# A minibinder against CyaB: packing on an acidic surface

How does a binder grip a surface where charged and nonpolar side chains lie side by side? This site on the putative adenylyl cyclase CyaB from Peptoniphilus ivorii mixes acidic residues with alanines and a few larger hydrophobic groups. Covering the nonpolar parts releases water, but covering a carboxylate is costly unless it finds a polar partner.

Target sequence: MEREMEIKVLDIDREAVEADLIAFGAKKVSEEVHQTVRINSDAHPVDEEKGYLRIRRVVKESDERIEMTFKEKIGEGAVKLYDEHTALIDEMESMRKILALLGFNRQIYGKKHRISYEKDGLRFDLDRWDADTFPVPYMEIEGPNAEAIYEAVRALGLPEDRISSKTIGELKESWNK

Starting binder, 63 residues: MREEAKELMKELRELIEKLEDPDLKKLFFAALKSVEEKYKNGEIDEYYIARLKRNIAFLKPQV

The predicted pose of the binder on its target:
Amino acid sequence: MEREMEIKVLDIDREAVEADLIAFGAKKVSEEVHQTVRINSDAHPVDEEKGYLRIRRVVKESDERIEMTFKEKIGEGAVKLYDEHTALIDEMESMRKILALLGFNRQIYGKKHRISYEKDGLRFDLDRWDADTFPVPYMEIEGPNAEAIYEAVRALGLPEDRISSKTIGELKESWNK
Amino acid sequence: MREEAKELMKELRELIEKLEDPDLKKLFFAALKSVEEKYKNGEIDEYYIARLKRNIAFLKPQV
Repeated sequence: MEREMEIKVLDIDREAVEADLIAFGAKKVSEEVHQTVRINSDAHPVDEEKGYLRIRRVVKESDERIEMTFKEKIGEGAVKLYDEHTALIDEMESMRKILALLGFNRQIYGKKHRISYEKDGLRFDLDRWDADTFPVPYMEIEGPNAEAIYEAVRALGLPEDRISSKTIGELKESWNK
Repeated sequence: MREEAKELMKELRELIEKLEDPDLKKLFFAALKSVEEKYKNGEIDEYYIARLKRNIAFLKPQV
């Protein structure tokens, strides 16, 4: 179980933000492709206000892992707070089929490219989904508390009117309007 | 503040042009163009000035 505190800064210029992170003294720590399936059930619906289930294949340059995670929503405000309950699994397709046979028939696929930077206990994730999942790139800032996160927002000169604590699913619904 | 931004953008561009790493050069040109767009729209503030100064300070020892 891992506790996660974060915000999203929407509709960024990825290359410009990456330069600003480098000049800020942040260090690149990874570049990954995430192949995800978000899972729910018509028969036994998981209330999305309480969290959501996903399986994610994380592909790095010379390595990959497959994670099954329930993201439990703990709170929402100036930042988003989740507890992540993760199990590593050996095989994505079989687990997906097992869940489908158990009634978890709502399965939504997505593919995301992520570049990650770190500085002083903060993590900066530059994300871009496939166009069907979410139309614009964004950055997630994860940190030990809201004060540290928002201090970084100001230091980087990020547009505060594009800050959100919503999930991509929630944002996709409102973004199309 | 517009005159300061104009001079900082000029200095930053000169530093970027001296970079040898083409990937780094590409990133910092993107950052410069982002600020230049704000300048053209009259949207420069103290945060953009600070970003320009930080980028310049980072690049000076690189060239």

The site comprises a target helix running from Glu15 to Phe24 and a second patch around Ala155 and Gly157. The binder meets it with helices 2 and 3. Every structure and binding effect here is computed, not measured. Each design makes one substitution in the best design so far and is compared with it.

## Helix 2 beside the target's Glu15 and Ala16

We begin with p.Ser34Asn, at a binder serine that only grazes the target's Ala16. Think of this substitution as a predicted upgrade to binding. Asparagine touches Ala16 just as lightly, so the contacts do not explain the gain. Asn34 is carried forward.

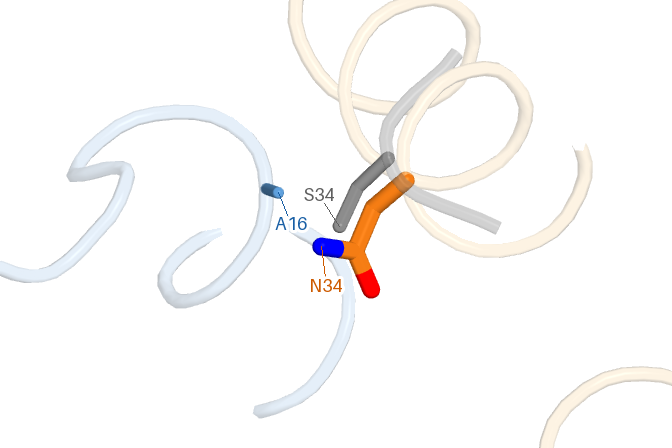
The p.Ser34Asn substitution near the target's Ala16, with the old side chain in gray, the new one in orange and target residues in blue. Only one of the repeated predictions is pictured each time, with dashes for its possible hydrogen bonds; the text goes by what most predictions agree on, which may be fewer bonds.

One turn away, p.Ala30Trp replaces a binder methyl group that rests against the target's Glu15. Predicted binding falls far below that of the best design so far. The variant has no reliable modelled pose. A large indole ring probably cannot fit where the two helices approach so closely, and Ala30 stays.

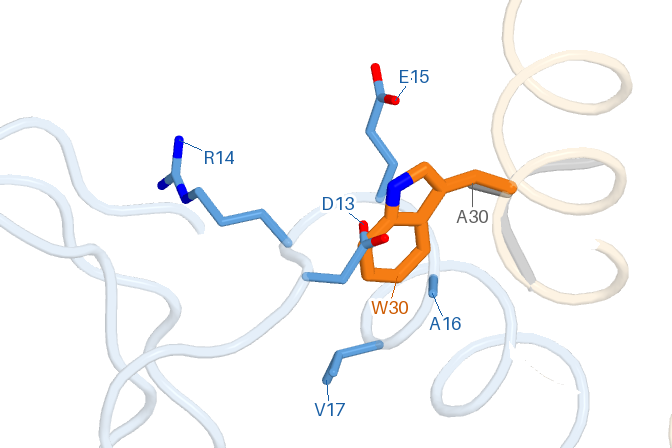
The p.Ala30Trp variant laid onto the earlier design's pose, with target residues Asp13 to Val17.

## The contacts around the target's Asp20 and Ile22

On helix 3, p.Asn55Phe changes a binder residue that, in the current model, lightly touches the target's Asp20 and Ala23. Against the target, this makes for a worse predicted binder. The ring lies against both residues, but the binder's Arg54 loses its packing on the target's Phe24. The larger side chain may disturb its neighbor, and it offers the carboxylate no hydrogen bond. We keep Asn55.

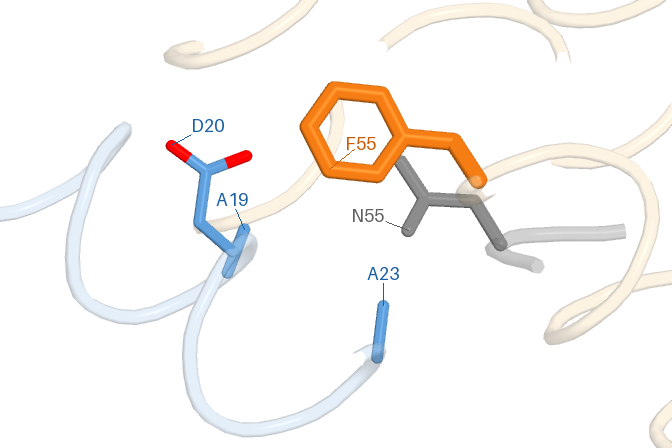
The p.Asn55Phe substitution with the target's Ala19, Asp20 and Ala23.

The substitution p.Leu24Val shortens a binder leucine that just brushes the target's Ile22. Here is what it does: it sharply lowers predicted affinity. No dependable pose emerges, and so faint a contact hardly explains the loss. Valine suits helices less well than leucine and might unsettle this end of helix 2. Leu24 remains.

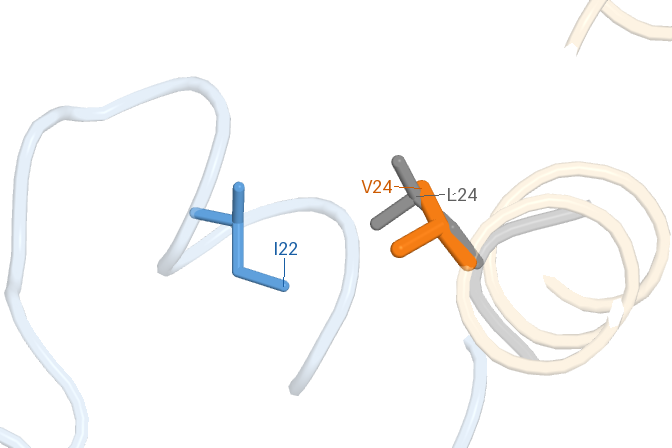
The p.Leu24Val substitution beside the target's Ile22.

With p.Ala31Lys, a long, positive side chain replaces a binder alanine that sits against the target's Ala16. Think of it as a major downgrade to predicted binding. The binder can no longer be placed with confidence. Although the target's acidic residues could attract a lysine, there is probably too little room for one here, and it is dropped.

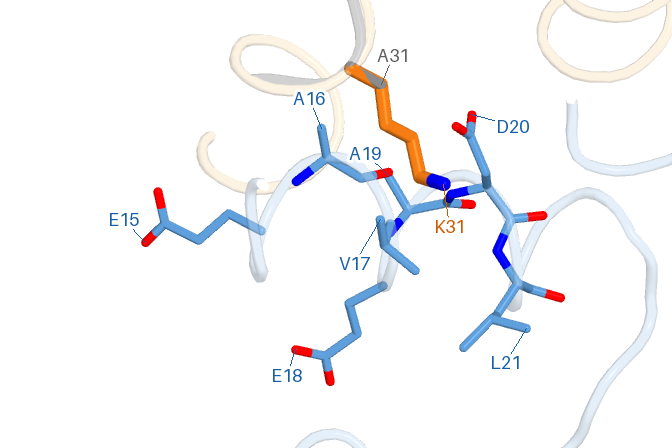
The p.Ala31Lys variant laid onto the earlier design's pose, with target residues Glu15 to Leu21.

Next, p.Leu27Asp alters the binder leucine that lies across the target's Glu15, Glu18 and Ala19. Modelled binding is far weaker than for the best design so far, and the pose becomes uncertain. Glutamates have nonpolar methylene groups, and leucine's shape probably fits the surface these form with Ala19. Aspartate gives up that fit and may also repel both carboxylates. Leu27 is retained.

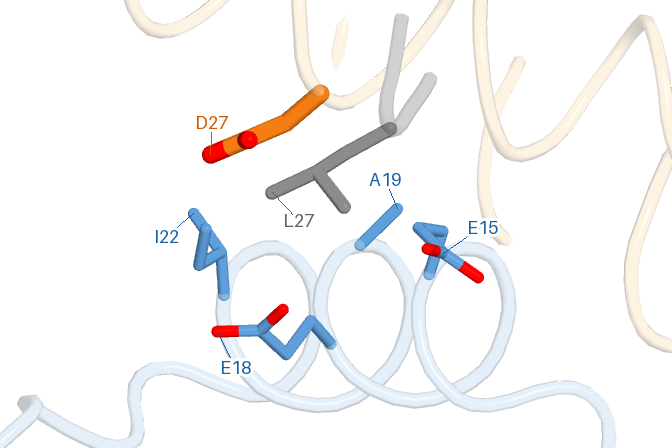
The p.Leu27Asp substitution with the target's Glu15, Glu18, Ala19 and Ile22.

In p.Arg51Phe, the binder gives up an arginine that forms a salt bridge with the target's Asp20 and leans on its Leu156. The result is predicted to be a much worse binder, with no trustworthy pose. A phenyl ring could in principle pack on leucine, but it cannot pair with Asp20, which is the likely problem. Arg51 stays.

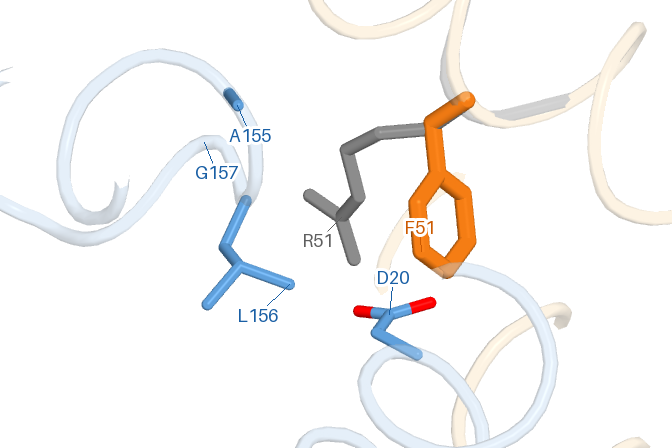
The p.Arg51Phe variant laid onto the earlier design's pose, with the target's Asp20, Ala155, Leu156 and Gly157.

We return to the binder alanine facing the target's Ala16 with p.Ala31Ser. This substitution raises predicted affinity. Serine keeps the Ala16 contact and adds a hydrogen bond to the target's Asp20, while the binder's Arg51 now also packs against Asp20. Serine seems to supply a polar partner while remaining small enough to fit, unlike lysine. Ser31 joins Asn34 in the best design so far.

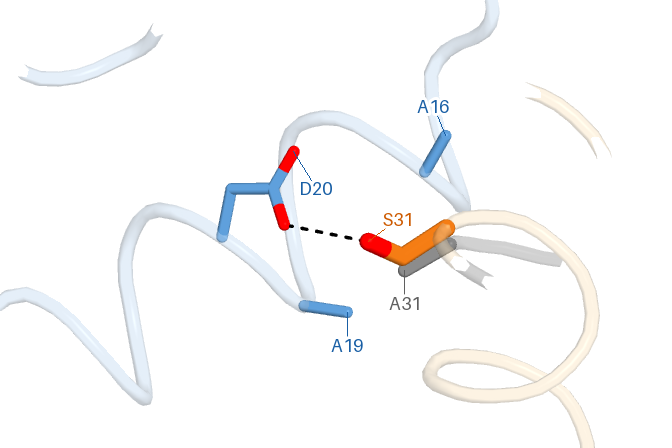
The p.Ala31Ser substitution with the target's Ala16, Ala19 and Asp20.

## Helix 3 along the target's Ala23, Ala155 and Gly157

The substitution p.Tyr47Met replaces a binder ring that rests on the target's Arg154. Think of it as an upgrade in modelled binding. Methionine lies against the target's Gly157 instead. The binder's Arg51 gains a hydrogen bond to the Gly157 backbone, and its Phe28 gains packing on the target's Ile22. A slim, flexible side chain may let the binder settle closer to this loop. Met47 is carried forward.

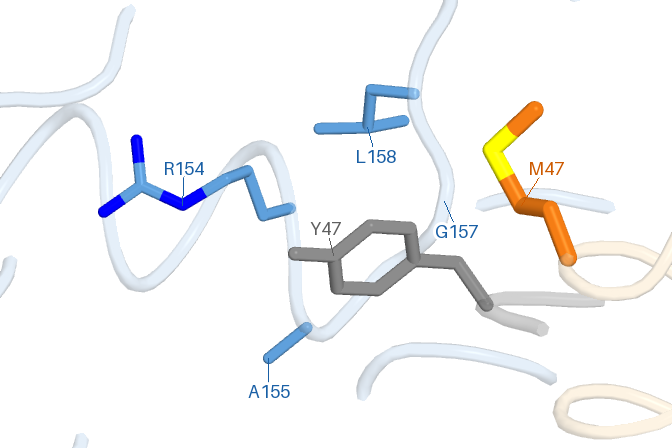
The p.Tyr47Met substitution with the target's Arg154, Ala155, Gly157 and Leu158.

The binder's Arg54 packs against the target's Ala23 and Phe24 and donates a hydrogen bond to the backbone of Ala155. With p.Arg54Lys on the binder, predicted binding drops steeply relative to the best design so far. Lysine preserves the charge and the hydrogen bond but loses both packing contacts. Arginine's shape, including its flat guanidinium group, therefore seems to matter, and we keep it.

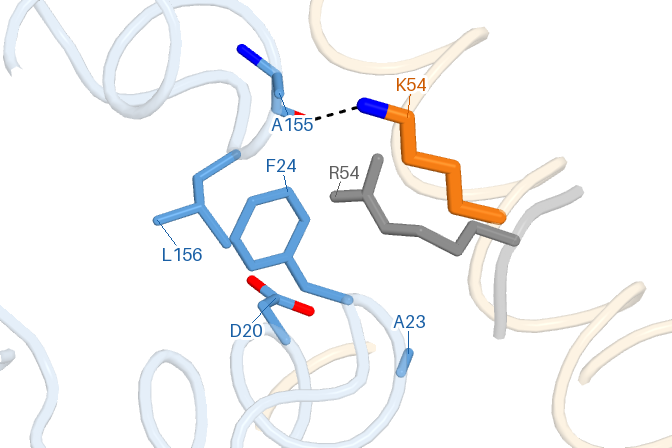
The p.Arg54Lys substitution with the target's Asp20, Ala23, Phe24, Ala155 and Leu156.

Next door, p.Asn55Gln adds one methylene to a binder side chain that now hydrogen-bonds to the target's Asp20. Against the target, this makes for a far worse binder in the prediction. Glutamine keeps that bond and packs on Ala23, and the binder's Arg54 gains a salt bridge to Asp20. However, the binder loses its Ser31 bond to Asp20, its Arg51 bond to Gly157 and its Ala30 packing on Ala16. As with phenylalanine, extra size at position 55 appears to disrupt surrounding contacts. Asn55 stays.

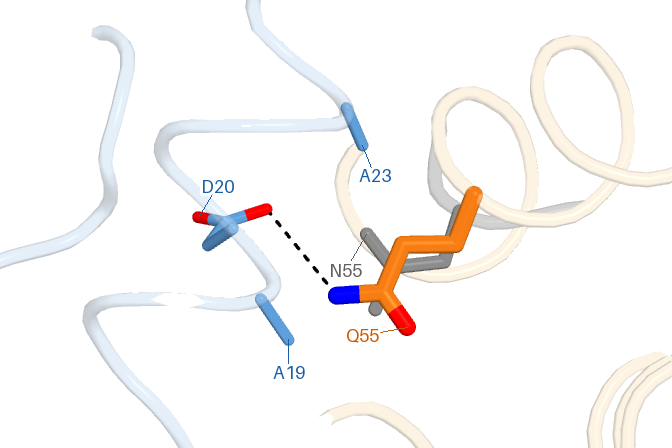
The p.Asn55Gln substitution with the target's Ala19, Asp20 and Ala23.

## The nonpolar patch from the target's Ala19 to Phe24

The substitution p.Phe28Trp enlarges the binder ring that covers the target's Ala19, Ile22 and Ala23. It greatly lowers predicted affinity and leaves the binder without a convincing pose. Phenylalanine probably fills the available space already, so the wider indole may hold the helices apart. Phe28 remains.

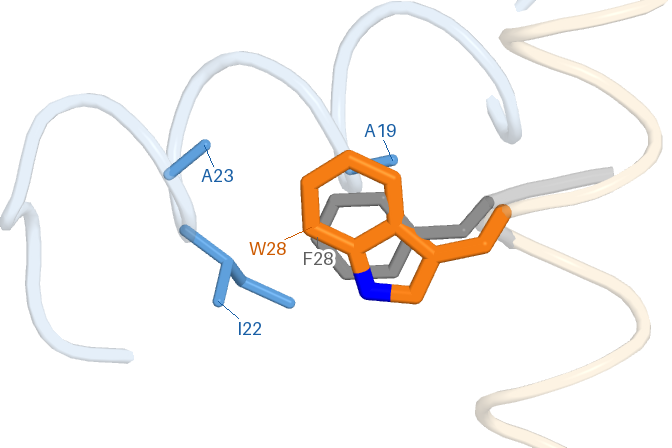
The p.Phe28Trp variant laid onto the earlier design's pose, with the target's Ala19, Ile22 and Ala23.

With p.Arg54Val we revisit the binder arginine that spans the target's Ala23, Phe24 and Ala155. Think of this as a downgrade to predicted binding. Valine keeps only the Ala23 contact, and the binder's Arg51 loses its hydrogen bond to Gly157. The loss is smaller than with lysine, which suggests that packing here counts for more than charge alone. Neither replacement packs on Phe24, and Arg54 stays.

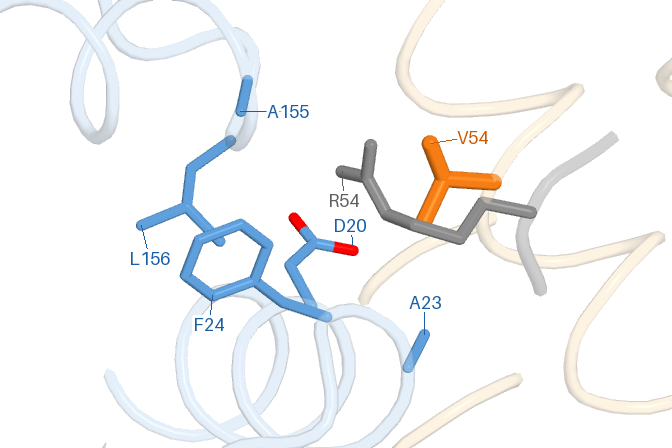
The p.Arg54Val substitution with the target's Asp20, Ala23, Phe24, Ala155 and Leu156.

## Helix 1 and the Glu15 side of the interface

On helix 1, p.Glu14Ala removes a binder carboxylate that has no lasting contact with the target. Predicted binding is about level with the best design so far. Alanine makes no steady contact either, so this position probably contributes little to the interface. The substitution is not carried forward.

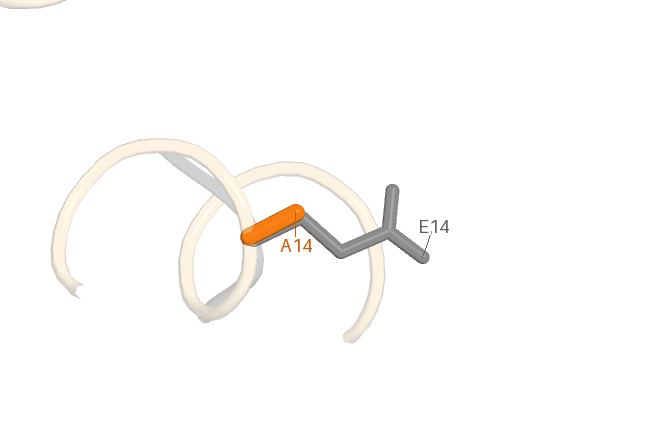
The p.Glu14Ala substitution, with no target residue close enough to be drawn.

The substitution p.Lys26Gly removes a binder side chain that both lies along the target's Glu15 and forms a salt bridge with it. This makes for a much worse predicted binder. Glycine has no persistent target contact, the pose shifts, and the binder's Phe28 loses its packing on the target's Ile22. Lysine probably anchors this edge, although glycine may also loosen the helix. We keep Lys26.

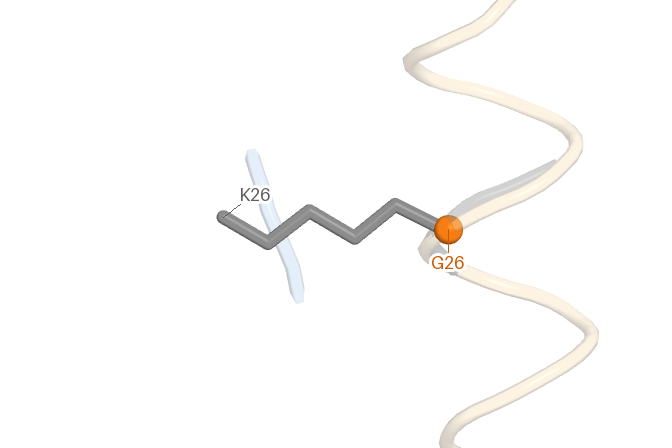
The p.Lys26Gly substitution, with the old binder laid onto the new pose and no target residue close enough to be drawn.

In p.Leu27Ile, the binder leucine on the target's Glu15, Glu18 and Ala19 becomes its isomer. Here is what that does: it lowers predicted affinity drastically. No reliable pose is found. Isoleucine is just as hydrophobic but branches closer to the backbone. Together with the aspartate result, this suggests that the position needs leucine's particular shape. Leu27 stays.

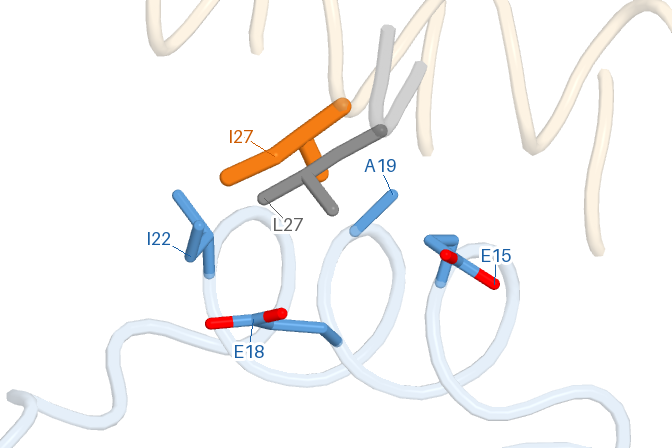
The p.Leu27Ile substitution with the target's Glu15, Glu18, Ala19 and Ile22.

The substitution p.Ala30Phe puts a ring in place of the binder methyl that now touches the target's Glu15 and Ala16. Think of it as a large downgrade to computed binding. As with tryptophan, the pose is undetermined, again suggesting too little space for an aromatic side chain. Ala30 is retained.

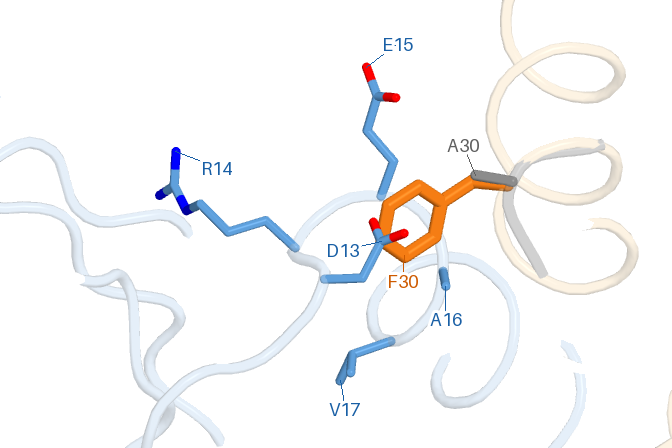
The p.Ala30Phe variant laid onto the earlier design's pose, with target residues Asp13 to Val17.

## The interface as a whole

The best design overall carries p.Ala31Ser, p.Ser34Asn and p.Tyr47Met. It is predicted to bind far better than the starting design, with a confidently modelled interface.

Final binder: MREEAKELMKELRELIEKLEDPDLKKLFFASLKNVEEKYKNGEIDEMYIARLKRNIAFLKPQV

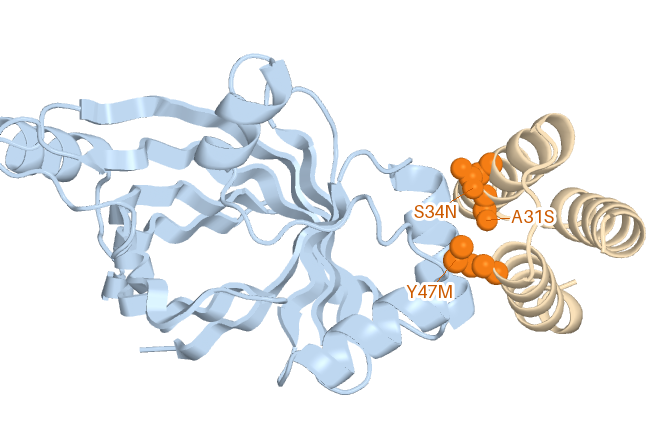
The whole final complex, with the target in pale blue, the binder in pale orange and the side chains that differ from the start as orange spheres.

What does this target want? Along binder helix 2, the predictions favor a close fit: leucine at 27 against the target's Glu15, Glu18 and Ala19, phenylalanine at 28 over its Ala19, Ile22 and Ala23, and a small alanine at 30. Lysine at 26 pairs with the target's Glu15. Leucine at 24 and asparagine at 34 are favored for reasons their contacts leave unclear.

The target's Asp20 is the polar center, best served in these models by the binder's Ser31, Arg51 and Asn55. On helix 3, the predictions also favor flexible methionine at 47 against the target's Gly157, and arginine at 54 to combine packing with a backbone hydrogen bond. The binder's Phe58 covers the target's Ile22 and Ala23, though no design varies it.

The predictions argue against extra bulk at binder positions 28, 30, 31 and 55, and against removing the charged partners of the target's Glu15 and Asp20. They also warn against assuming that similar residues are interchangeable: isoleucine for Leu27, lysine for Arg54 and glutamine for Asn55 each bring a large predicted loss.